Biochemist: The target is an SRPBCC domain-containing protein from Algihabitans: MEEDPVESPDVVASVSVDLPTDTAFALFTDGIDRWWPKRNSFSRGTAAFIGLTEARGWYETGGDGETLGWGAALAWQPPQRLLLAWQISPDTQPWSPEPDPAKASEVEVRFLPIEPGRTQVKVLHDGFERHGPGGAGMAAGMASPMGWPALLEAYRVVAEREAGAPAATPE

The starting nanobody, numbered sequentially along its chain, is: QVQLVESGGGLVRTGGSLRLSCAASGSTFRISLAKWYRQAPGLQREWIATILRSGGVSYASSVEGRFTGSRENEETVYLYLNNLEPEDTAVYYCEVRNEFTDERYWGQGTQVTVSS

Co-folded model of the target and the binder:
């Protein structure tokens, strides 16, 4: 029975990093190419670069220079907050860019200072019902250990390398 | 301490309109995300709309084109119910997320009754 979620699904995930908030924000945005796994791109085998800027939102560029957008930046409030459209369609396997911005879910990223030099990065992904019948499956995938938790762990690993020393980071 | 109050329900004729509101009390409470649900007697609770963090709105197919959600400010959201039908009779609930804690809060519900 696909038609009948009792609730609108969402995903929440977080990681802590040994970076101040402005640096954690910059790594998430300017540095996304260094941490977002290429296997999680939507131009499989051709993604040369993954970008995230205020003007363009998040996107990937293939080796031929062609760009596939993942969605616009809806709010850009450094160093504390991002709100991004997740304009990806679950109507194909693998998932593919969604041409209709009205079908995008939303990803909020918060950068919460825990102490000097240490930041909690929290992802809140909502509005999966906009993706249509496949939205619940996409939410389950993004909530799974291979979804947002794995993406944030990849982010944390790069953050620890850039902090210049290994540190115990709470899960 | 925090109270969510739905209001605006009532009795209305088929084809009529209502505006529901959901307001958080307390000067420090800010709504980051709001969802509207309804439950008719003997039926499961039904998700009907989400007012997203951007202010964008998504709708269940049963109400799309007739209902409109909106955010008034960081403490209040609305649901406009147009072209009401007897099948829309239900208790309407809002669920909100606290901006700071991300915790969910539910209102007590407001009754909507649509008469022939």
């Amino acid at each position: 029975m696909e038609e009948d979620p009792v609730e609108s699904p969402d995903v929440v995930a977080s990681v802590s990093v040994d970076l101040p908030t402005d640096t954690a924000f910059a790594l998430f945005t300017d540095g996304i190419d260094r941490w977002w796994p290429k296997r999680n791109s939507f131009s499989r085998g051709t993604a040369a670069f993954i970008g995230l800027t205020e003007a363009r939102g998040w996107y990937e560029t293939g080796g031929d220079g062609e760009t596939l957008g993942w969605g616009a930046a809806l709010a850009w409030q450094p160093p504390q907050r991002l709100l991004l459209a997740w304009q990806i369609s679950p109507d194909t396997q693998p998932w593919s860019p969604e041409p209709d911005p009205a079908k995008a879910s939303e990803v909020e990223v918060r950068f919460l200072p825990i102490e000097p030099g240490r930041t909690q990065v929290k992802v809140l992904h909502d509005g999966f019902e906009r993706h249509g019948p496949g939205g619940a499956g996409m939410a389950a995938g993004m909530a799974s250990p291979m979804g947002w938790p794995a993406l944030l762990e990849a982010y944390r690993v790069v953050a620890e390398r850039e902090a210049g020393a290994p540190a115990a980071t709470p899960e | 301490q925090v109270q969510l109050v739905e209001s605006g329900g009532g009795l209305v004729r088929t084809g009529g309109s209502l505006r529901l509101s959901c307001a958080a009390s307390g000067s420090t409470f800010r709504i980051s995300l709001a969802k509207w649900y309804r439950q008719a007697p003997g039926l499961q609770r039904e998700w009907i709309a989400t007012i997203l963090r951007s202010g964008g709105v998504s709708y269940a197919s049963s109400v799309e084109g007739r209902f409109t959600g909106s955010r008034e400010n960081e403490e209040t959201v609305y649901l406009y119910l147009n072209n009401l039908e007897p099948e829309d009779t239900a208790v309407y609930y809002c669920e909100v997320r606290n901006e700071f804690t991300d915790e969910r809060y539910w209102g007590q519900g407001t009754q909507v009754t649509v008469s022939s």

Structural biologist: Every structure and binding effect here is computed rather than measured.

Biochemist: Binder Leu52 rests against target Glu106, Asp126 and Arg130, and binder Ser54 hydrogen-bonds to that Glu106. What does Leu52→Pro with Ser54→Gln do to binding?

Structural biologist: Predicted binding is greatly reduced, so the starting design stays. No reliable pose emerges, though proline may distort this loop, CDR2.

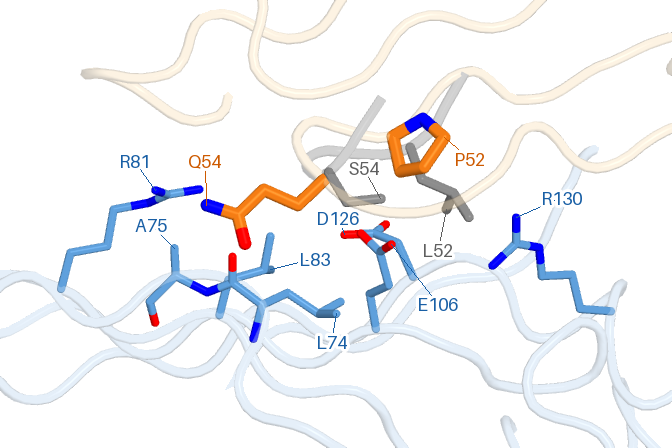
Leu52→Pro and Ser54→Gln overlaid on the earlier pose near target Glu106, with old side chains gray, new ones orange and target residues blue. Dashes in these pictures mark polar contacts in a single prediction; the text follows the consensus of the predictions, so the two can differ.

Biochemist: Binder Gly56 grazes target Arg130, and binder Arg104 forms a salt bridge with target Asp10. Would Gly56→Asn with Arg104→Tyr bind more strongly or more weakly?

Structural biologist: Far more weakly, by prediction. The asparagine hydrogen-bonds to target Glu106, and the tyrosine to target Asp10. Those neutral bonds probably cannot replace the lost charge pair.

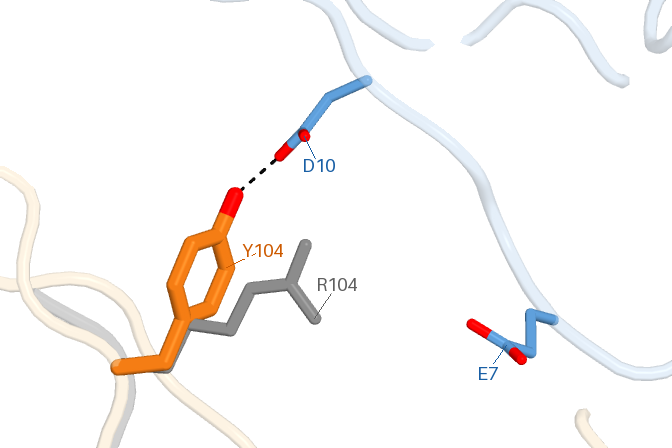
Arg104→Tyr beside target Glu7 and Asp10.

Biochemist: How does Ser54→Asn with Arg104→Gly compare, given the old residues' bonds to target Glu106 and Asp10?

Structural biologist: It is predicted to bind much more weakly than the starting design. There is no trustworthy pose to interpret, although glycine cannot supply arginine's salt bridge.

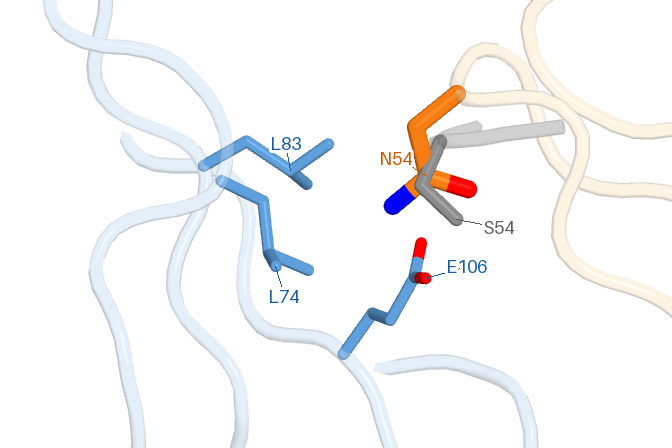
Ser54→Asn overlaid on the earlier pose near target Leu74, Leu83 and Glu106.

Biochemist: Binder Ser32 brushes target Arg110, and binder Ser58 hydrogen-bonds to target Glu129. Does Ser32→Gly with Ser58→Ala reduce the hold?

Structural biologist: Yes, the modelled hold drops sharply. Glycine makes no lasting contact, while alanine touches target Glu129 and Arg130 without the hydrogen bond. The missing hydroxyl or a floppier CDR1 could be responsible.

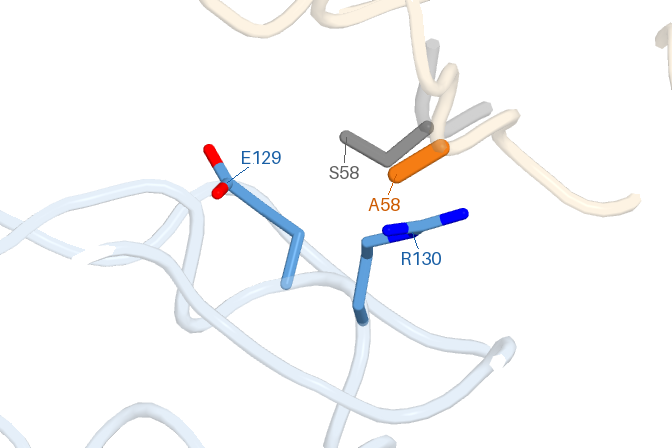
Ser58→Ala beside target Glu129 and Arg130.

Biochemist: Binder Arg53 pairs with target Glu108 and Asp126 but lies near the target's positive Arg110, which shares a backbone hydrogen bond with binder Glu99. Is Arg53→Leu with Glu99→Leu a poorer binder?

Structural biologist: No, it is predicted to be better, and becomes the best design so far. The pose shifts: binder Leu53 lies against target Glu108, while binder Leu99 meets target Arg110 and makes a backbone hydrogen bond with target Lys122. Binder Lys35 now pairs with target Asp126. Less repulsion and new packing may both help.

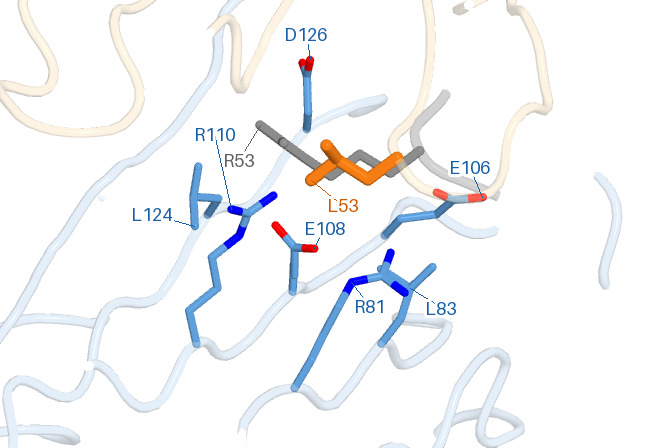
Arg53→Leu among target Glu106, Glu108, Arg110 and Asp126.

Biochemist: In that design, binder Leu33 sits against target Asp10, Leu124 and Asp126, while binder Arg97 pairs with target Asp10 and touches Val12. What does Leu33→Gln with Arg97→His do to the interaction?

Structural biologist: It loosens the predicted interaction considerably. Both new residues hydrogen-bond to target Asp10, but histidine is mostly neutral and glutamine polar, so charge pairing and hydrophobic contact probably suffer.

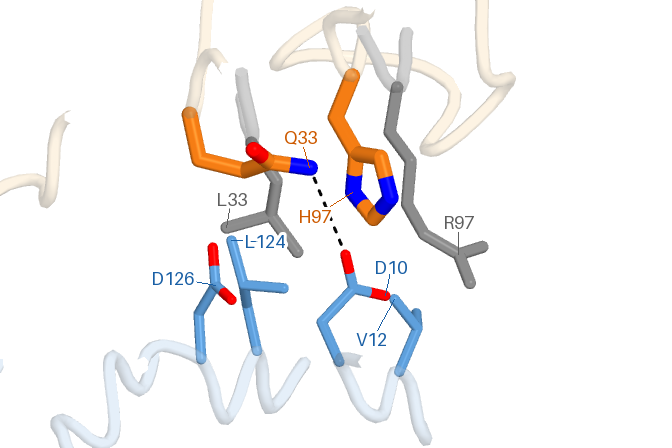
Leu33→Gln and Arg97→His near target Asp10, Val12, Leu124 and Asp126.

Biochemist: Binder Leu52 and Ser54 still meet target Glu106, through packing and hydrogen bonds respectively. What follows from Leu52→Tyr with Ser54→Asn?

Structural biologist: Much reduced binding is expected. The variant cannot be placed with confidence, so crowding by the larger side chains is only a guess.

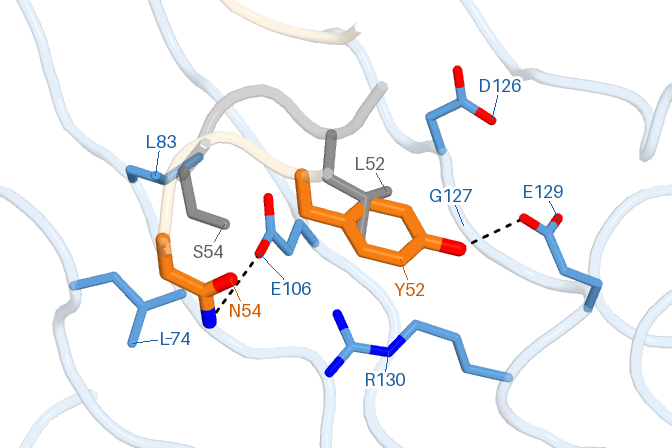
Leu52→Tyr and Ser54→Asn near target Glu106, Asp126 and Arg130.

Biochemist: Ser58→Thr and Arg97→Lys conservatively replace partners of target Glu129 and Asp10. Stronger or weaker?

Structural biologist: Much weaker, as modelled. Lysine keeps the salt bridge, but its contact with target Val12 is gone, and threonine touches target Glu129 without hydrogen-bonding. Exact shape seems to matter as well as chemical class.

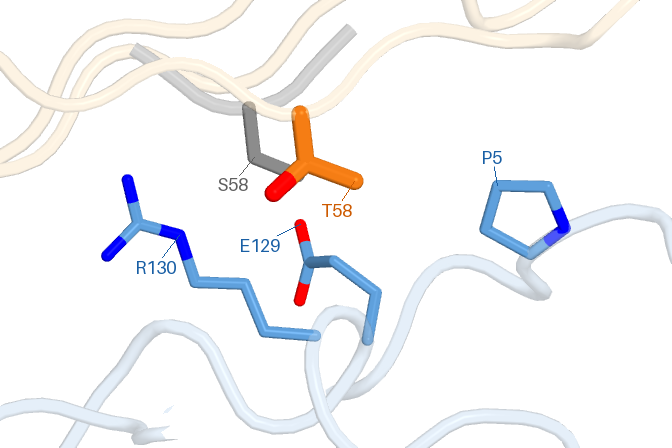
Ser58→Thr near target Pro5, Glu129 and Arg130.

Biochemist: Binder Leu33 spans target Asp10, Leu124 and Asp126, and binder Thr50 hydrogen-bonds to target Glu129. How does Leu33→Phe with Thr50→Ile compare with the best design so far?

Structural biologist: It is predicted to bind more weakly. In a shifted pose, phenylalanine reaches target Glu106 instead of Asp10, and isoleucine lies against target Gly127. Losing threonine's hydrogen bond plausibly contributes.

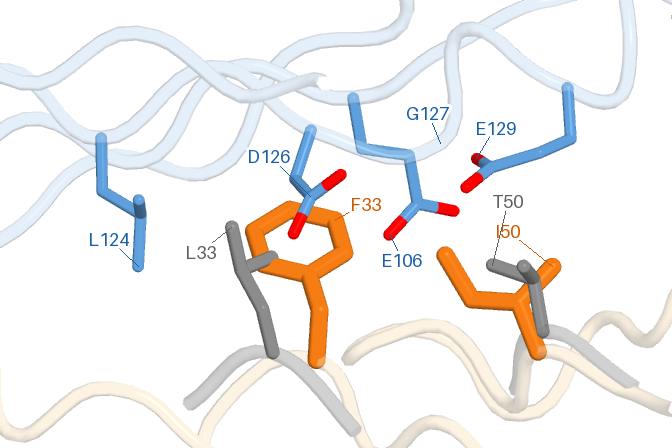
Leu33→Phe and Thr50→Ile near target Asp126, Gly127 and Glu129, with the old binder overlaid on the new pose.

Biochemist: Does Leu52→Asn with Ser54→His, replacing the packing and hydrogen-bonding partners of target Glu106, weaken the hold?

Structural biologist: Yes, the computed hold is far weaker. The binder moves, asparagine scarcely reaches target Glu106, and histidine rests on target Arg81. Binder Leu53 also loses its backbone bond to target Glu106, suggesting that the loop comes unseated.

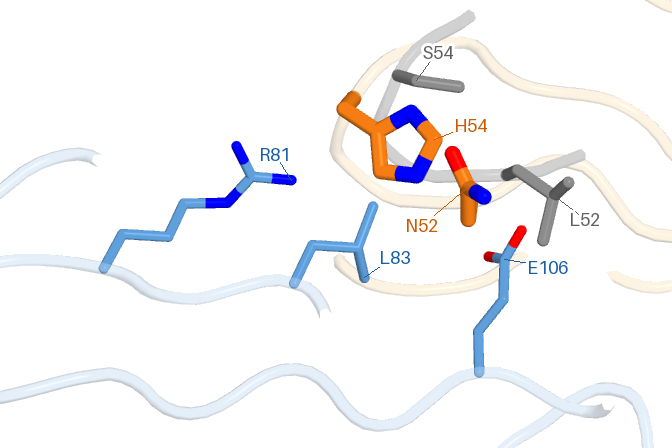
Leu52→Asn and Ser54→His near target Arg81 and Glu106, with the old binder overlaid on the new pose.

Biochemist: Binder Leu53 contacts target Glu106 and Glu108, and binder Leu99 contacts target Arg110 and Lys122. Is Leu53→Arg with Leu99→Ile a poorer binder?

Structural biologist: Yes, poorer by prediction. Arginine regains its salt bridges to target Glu108 and Asp126, but isoleucine lacks the backbone bond to target Lys122, and binder Leu33 and Arg97 lose some packing. The recovered charge pairs apparently do not compensate.

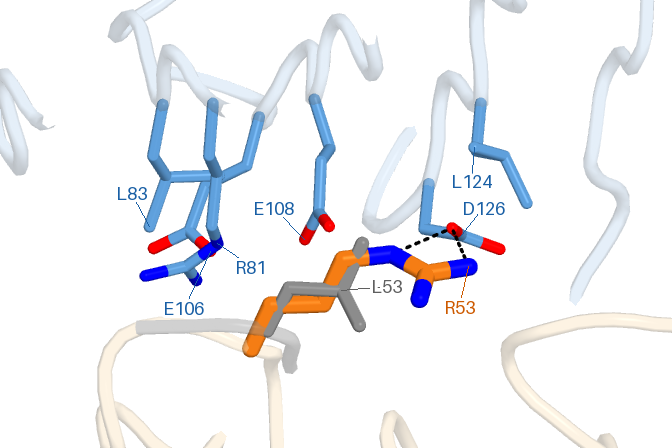
Leu53→Arg among target Leu83, Glu108, Leu124 and Asp126.

Biochemist: With binder Gly56 skimming target Arg130 and binder Arg104 paired with target Asp10, what does Gly56→Leu with Arg104→Tyr do?

Structural biologist: It greatly loosens the modelled interaction. The pose shifts, leucine leans on target Arg130, and tyrosine offers target Asp10 only a hydrogen bond. The missing positive charge is again a likely cause.

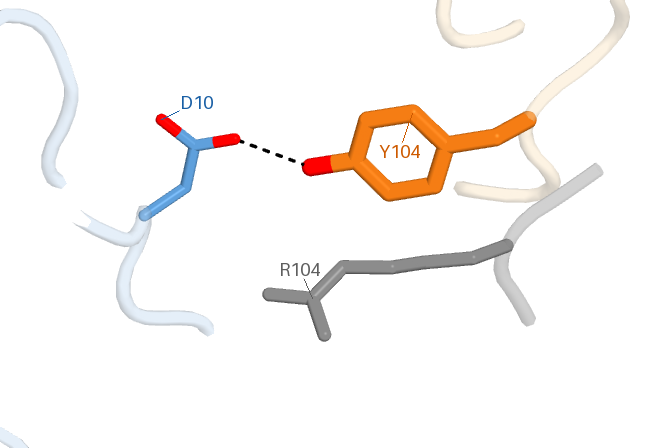
Arg104→Tyr beside target Asp10.

Biochemist: Binder Arg30 has no stable partner on the target, and binder Val57 just reaches target Arg130. What is the consequence of Arg30→Glu with Val57→Asn?

Structural biologist: Predicted binding is enhanced, making this the best design so far. Binder Glu30 forms a salt bridge with target Arg110. The asparagine stays peripheral, though binder Gly56 gains a backbone bond to target Arg130. The charge reversal plausibly helps, but its effect is not isolated.

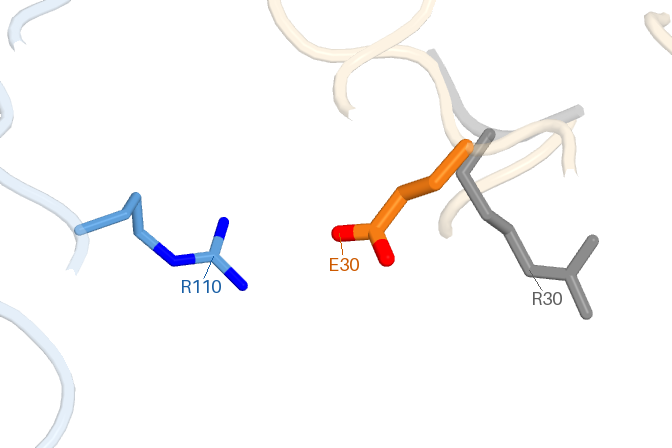
Arg30→Glu beside target Arg110.

Biochemist: Now binder Ser58 bonds to target Glu129, and binder Leu99 contacts target Arg110, Lys122 and Leu124. Would Ser58→His with Leu99→Lys be stronger or weaker?

Structural biologist: Weaker, according to the prediction. Histidine loses serine's hydrogen bond, and lysine brings positive charge beside target Arg110, whose bridge to binder Glu30 disappears. Repulsion probably contributes.

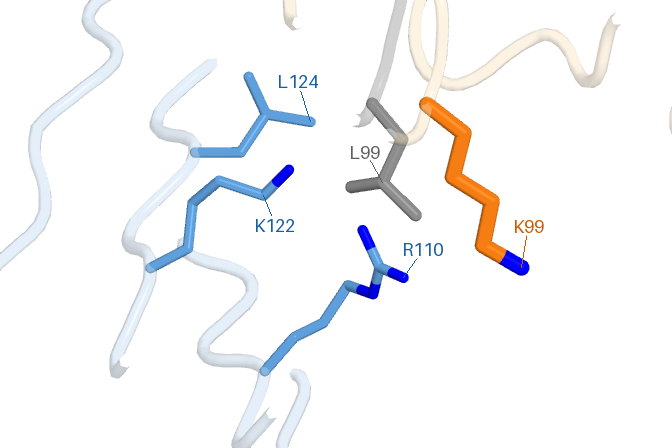
Leu99→Lys near target Arg110, Lys122 and Leu124.

Biochemist: Binder Gly56 has its backbone bond to target Arg130, while binder Asp102 touches target Val12 and pairs with target Lys122. How does Gly56→Arg with Asp102→Glu compare?

Structural biologist: Predicted binding is about the same, so neither change is kept. The backbone bond and salt bridge both survive, which may explain the tolerance. Glutamate adds a hydrogen bond to target Ser14 without evident net benefit.

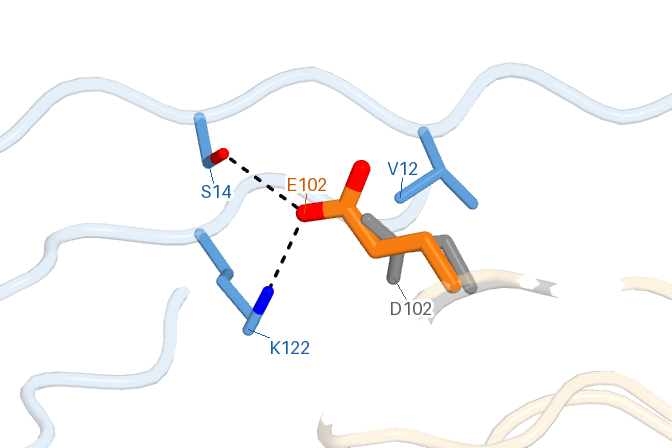
Asp102→Glu near target Val12, Ser14 and Lys122.

Biochemist: Binder Asn57 hardly meets target Arg130, and binder Asp102 still pairs with target Lys122. Does Asn57→Ser with Asp102→Thr reduce the hold?

Structural biologist: Yes, the expected hold is reduced. Serine gains a backbone bond to target Arg130 as binder Gly56 loses its own, and threonine keeps only the contact with target Val12. Losing the salt bridges from binder positions 102 and 30 may be the cost.

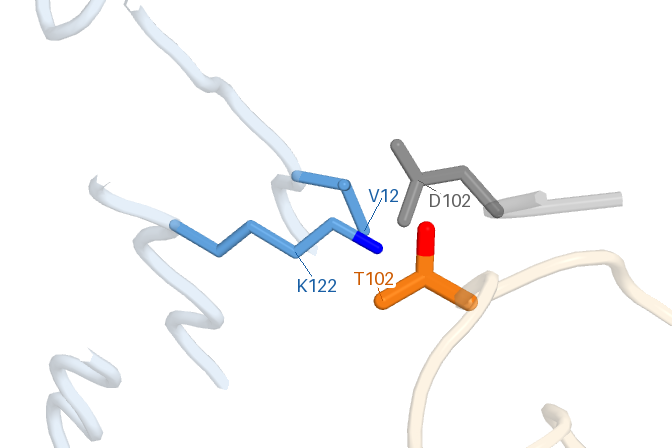
Asp102→Thr near target Val12 and Lys122.

Biochemist: Binder Leu33 covers target Asp10, Leu124 and Asp126, and binder Arg97 bridges to that Asp10. Is Leu33→Ala with Arg97→Asn a poorer binder?

Structural biologist: Yes, far poorer as computed. Alanine retains only target Asp126, asparagine makes just glancing contacts, and CDR2 loses backbone bonds to target Glu106. The shorter side chains probably leave this surface underfilled and short of positive charge.

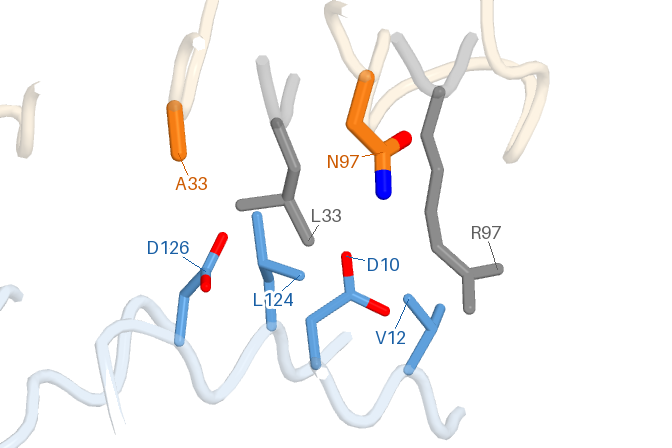
Leu33→Ala and Arg97→Asn near target Asp10, Val12, Leu124 and Asp126.

Biochemist: Binder Leu33 and Leu52 both press against target Asp126 and its neighbours. What does Leu33→Asn with Leu52→Ile do to the interaction?

Structural biologist: The predicted interaction loosens greatly. Asparagine hydrogen-bonds to target Asp10 and Asp126 but leaves Leu124, while isoleucine trades target Asp126 and Arg130 for Gly127. New polar bonds seem a poor substitute for the leucines' fit.

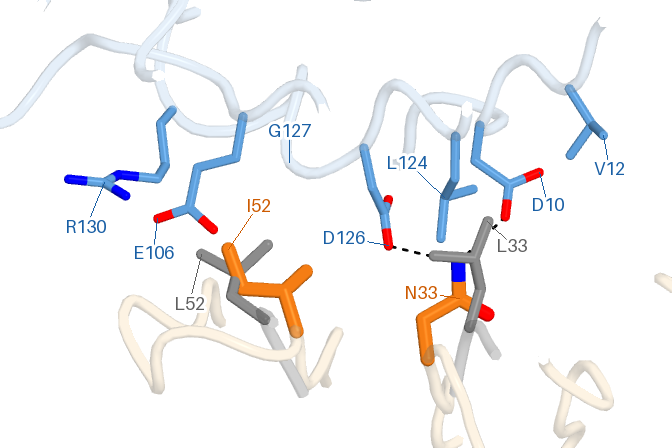
Leu33→Asn and Leu52→Ile near target Asp10, Leu124, Asp126 and Gly127.

Biochemist: Which design is best overall?

Structural biologist: The one carrying Arg30→Glu, Arg53→Leu, Val57→Asn and Glu99→Leu. It has a confidently modelled interface and is predicted to bind far better than the start: QVQLVESGGGLVRTGGSLRLSCAASGSTFEISLAKWYRQAPGLQREWIATILLSGGNSYASSVEGRFTGSRENEETVYLYLNNLEPEDTAVYYCEVRNLFTDERYWGQGTQVTVSS

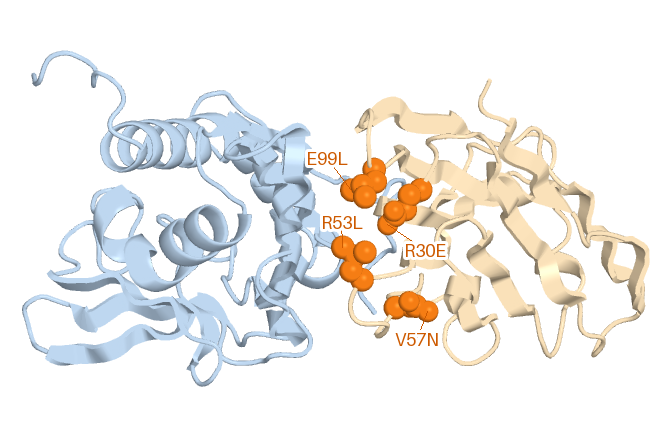
The final complex, with the target pale blue, the binder pale orange and side chains that differ from the start as orange spheres.

Biochemist: What does this target want from a binder?

Structural biologist: The changes come in pairs, so individual roles are inferred. The predictions favor matching charge locally: binder Lys35, Arg97 and Arg104 around target Asp10, and acidic binder residues at 30 and 102 facing target Arg110 and Lys122.

They favor leucines at binder positions 33, 52, 53 and 99, lying across the target strands that carry Glu106, Glu108, Arg110, Leu124 and Asp126, where even charged side chains offer carbon surface for packing. Small hydroxyl residues suit two target glutamates: binder Ser54 for Glu106, and binder Thr50 and Ser58 for Glu129. The binder's framework Tyr37 and Trp47, never varied, hold the target's N-terminal loop.

The predictions disfavor enlarging binder Ser54, reshaping Leu33 or Leu52, removing the charge at 97, 102 or 104, and putting positive charge near target Arg110. An extra hydrogen bond seldom appears to repay lost packing or a lost salt bridge.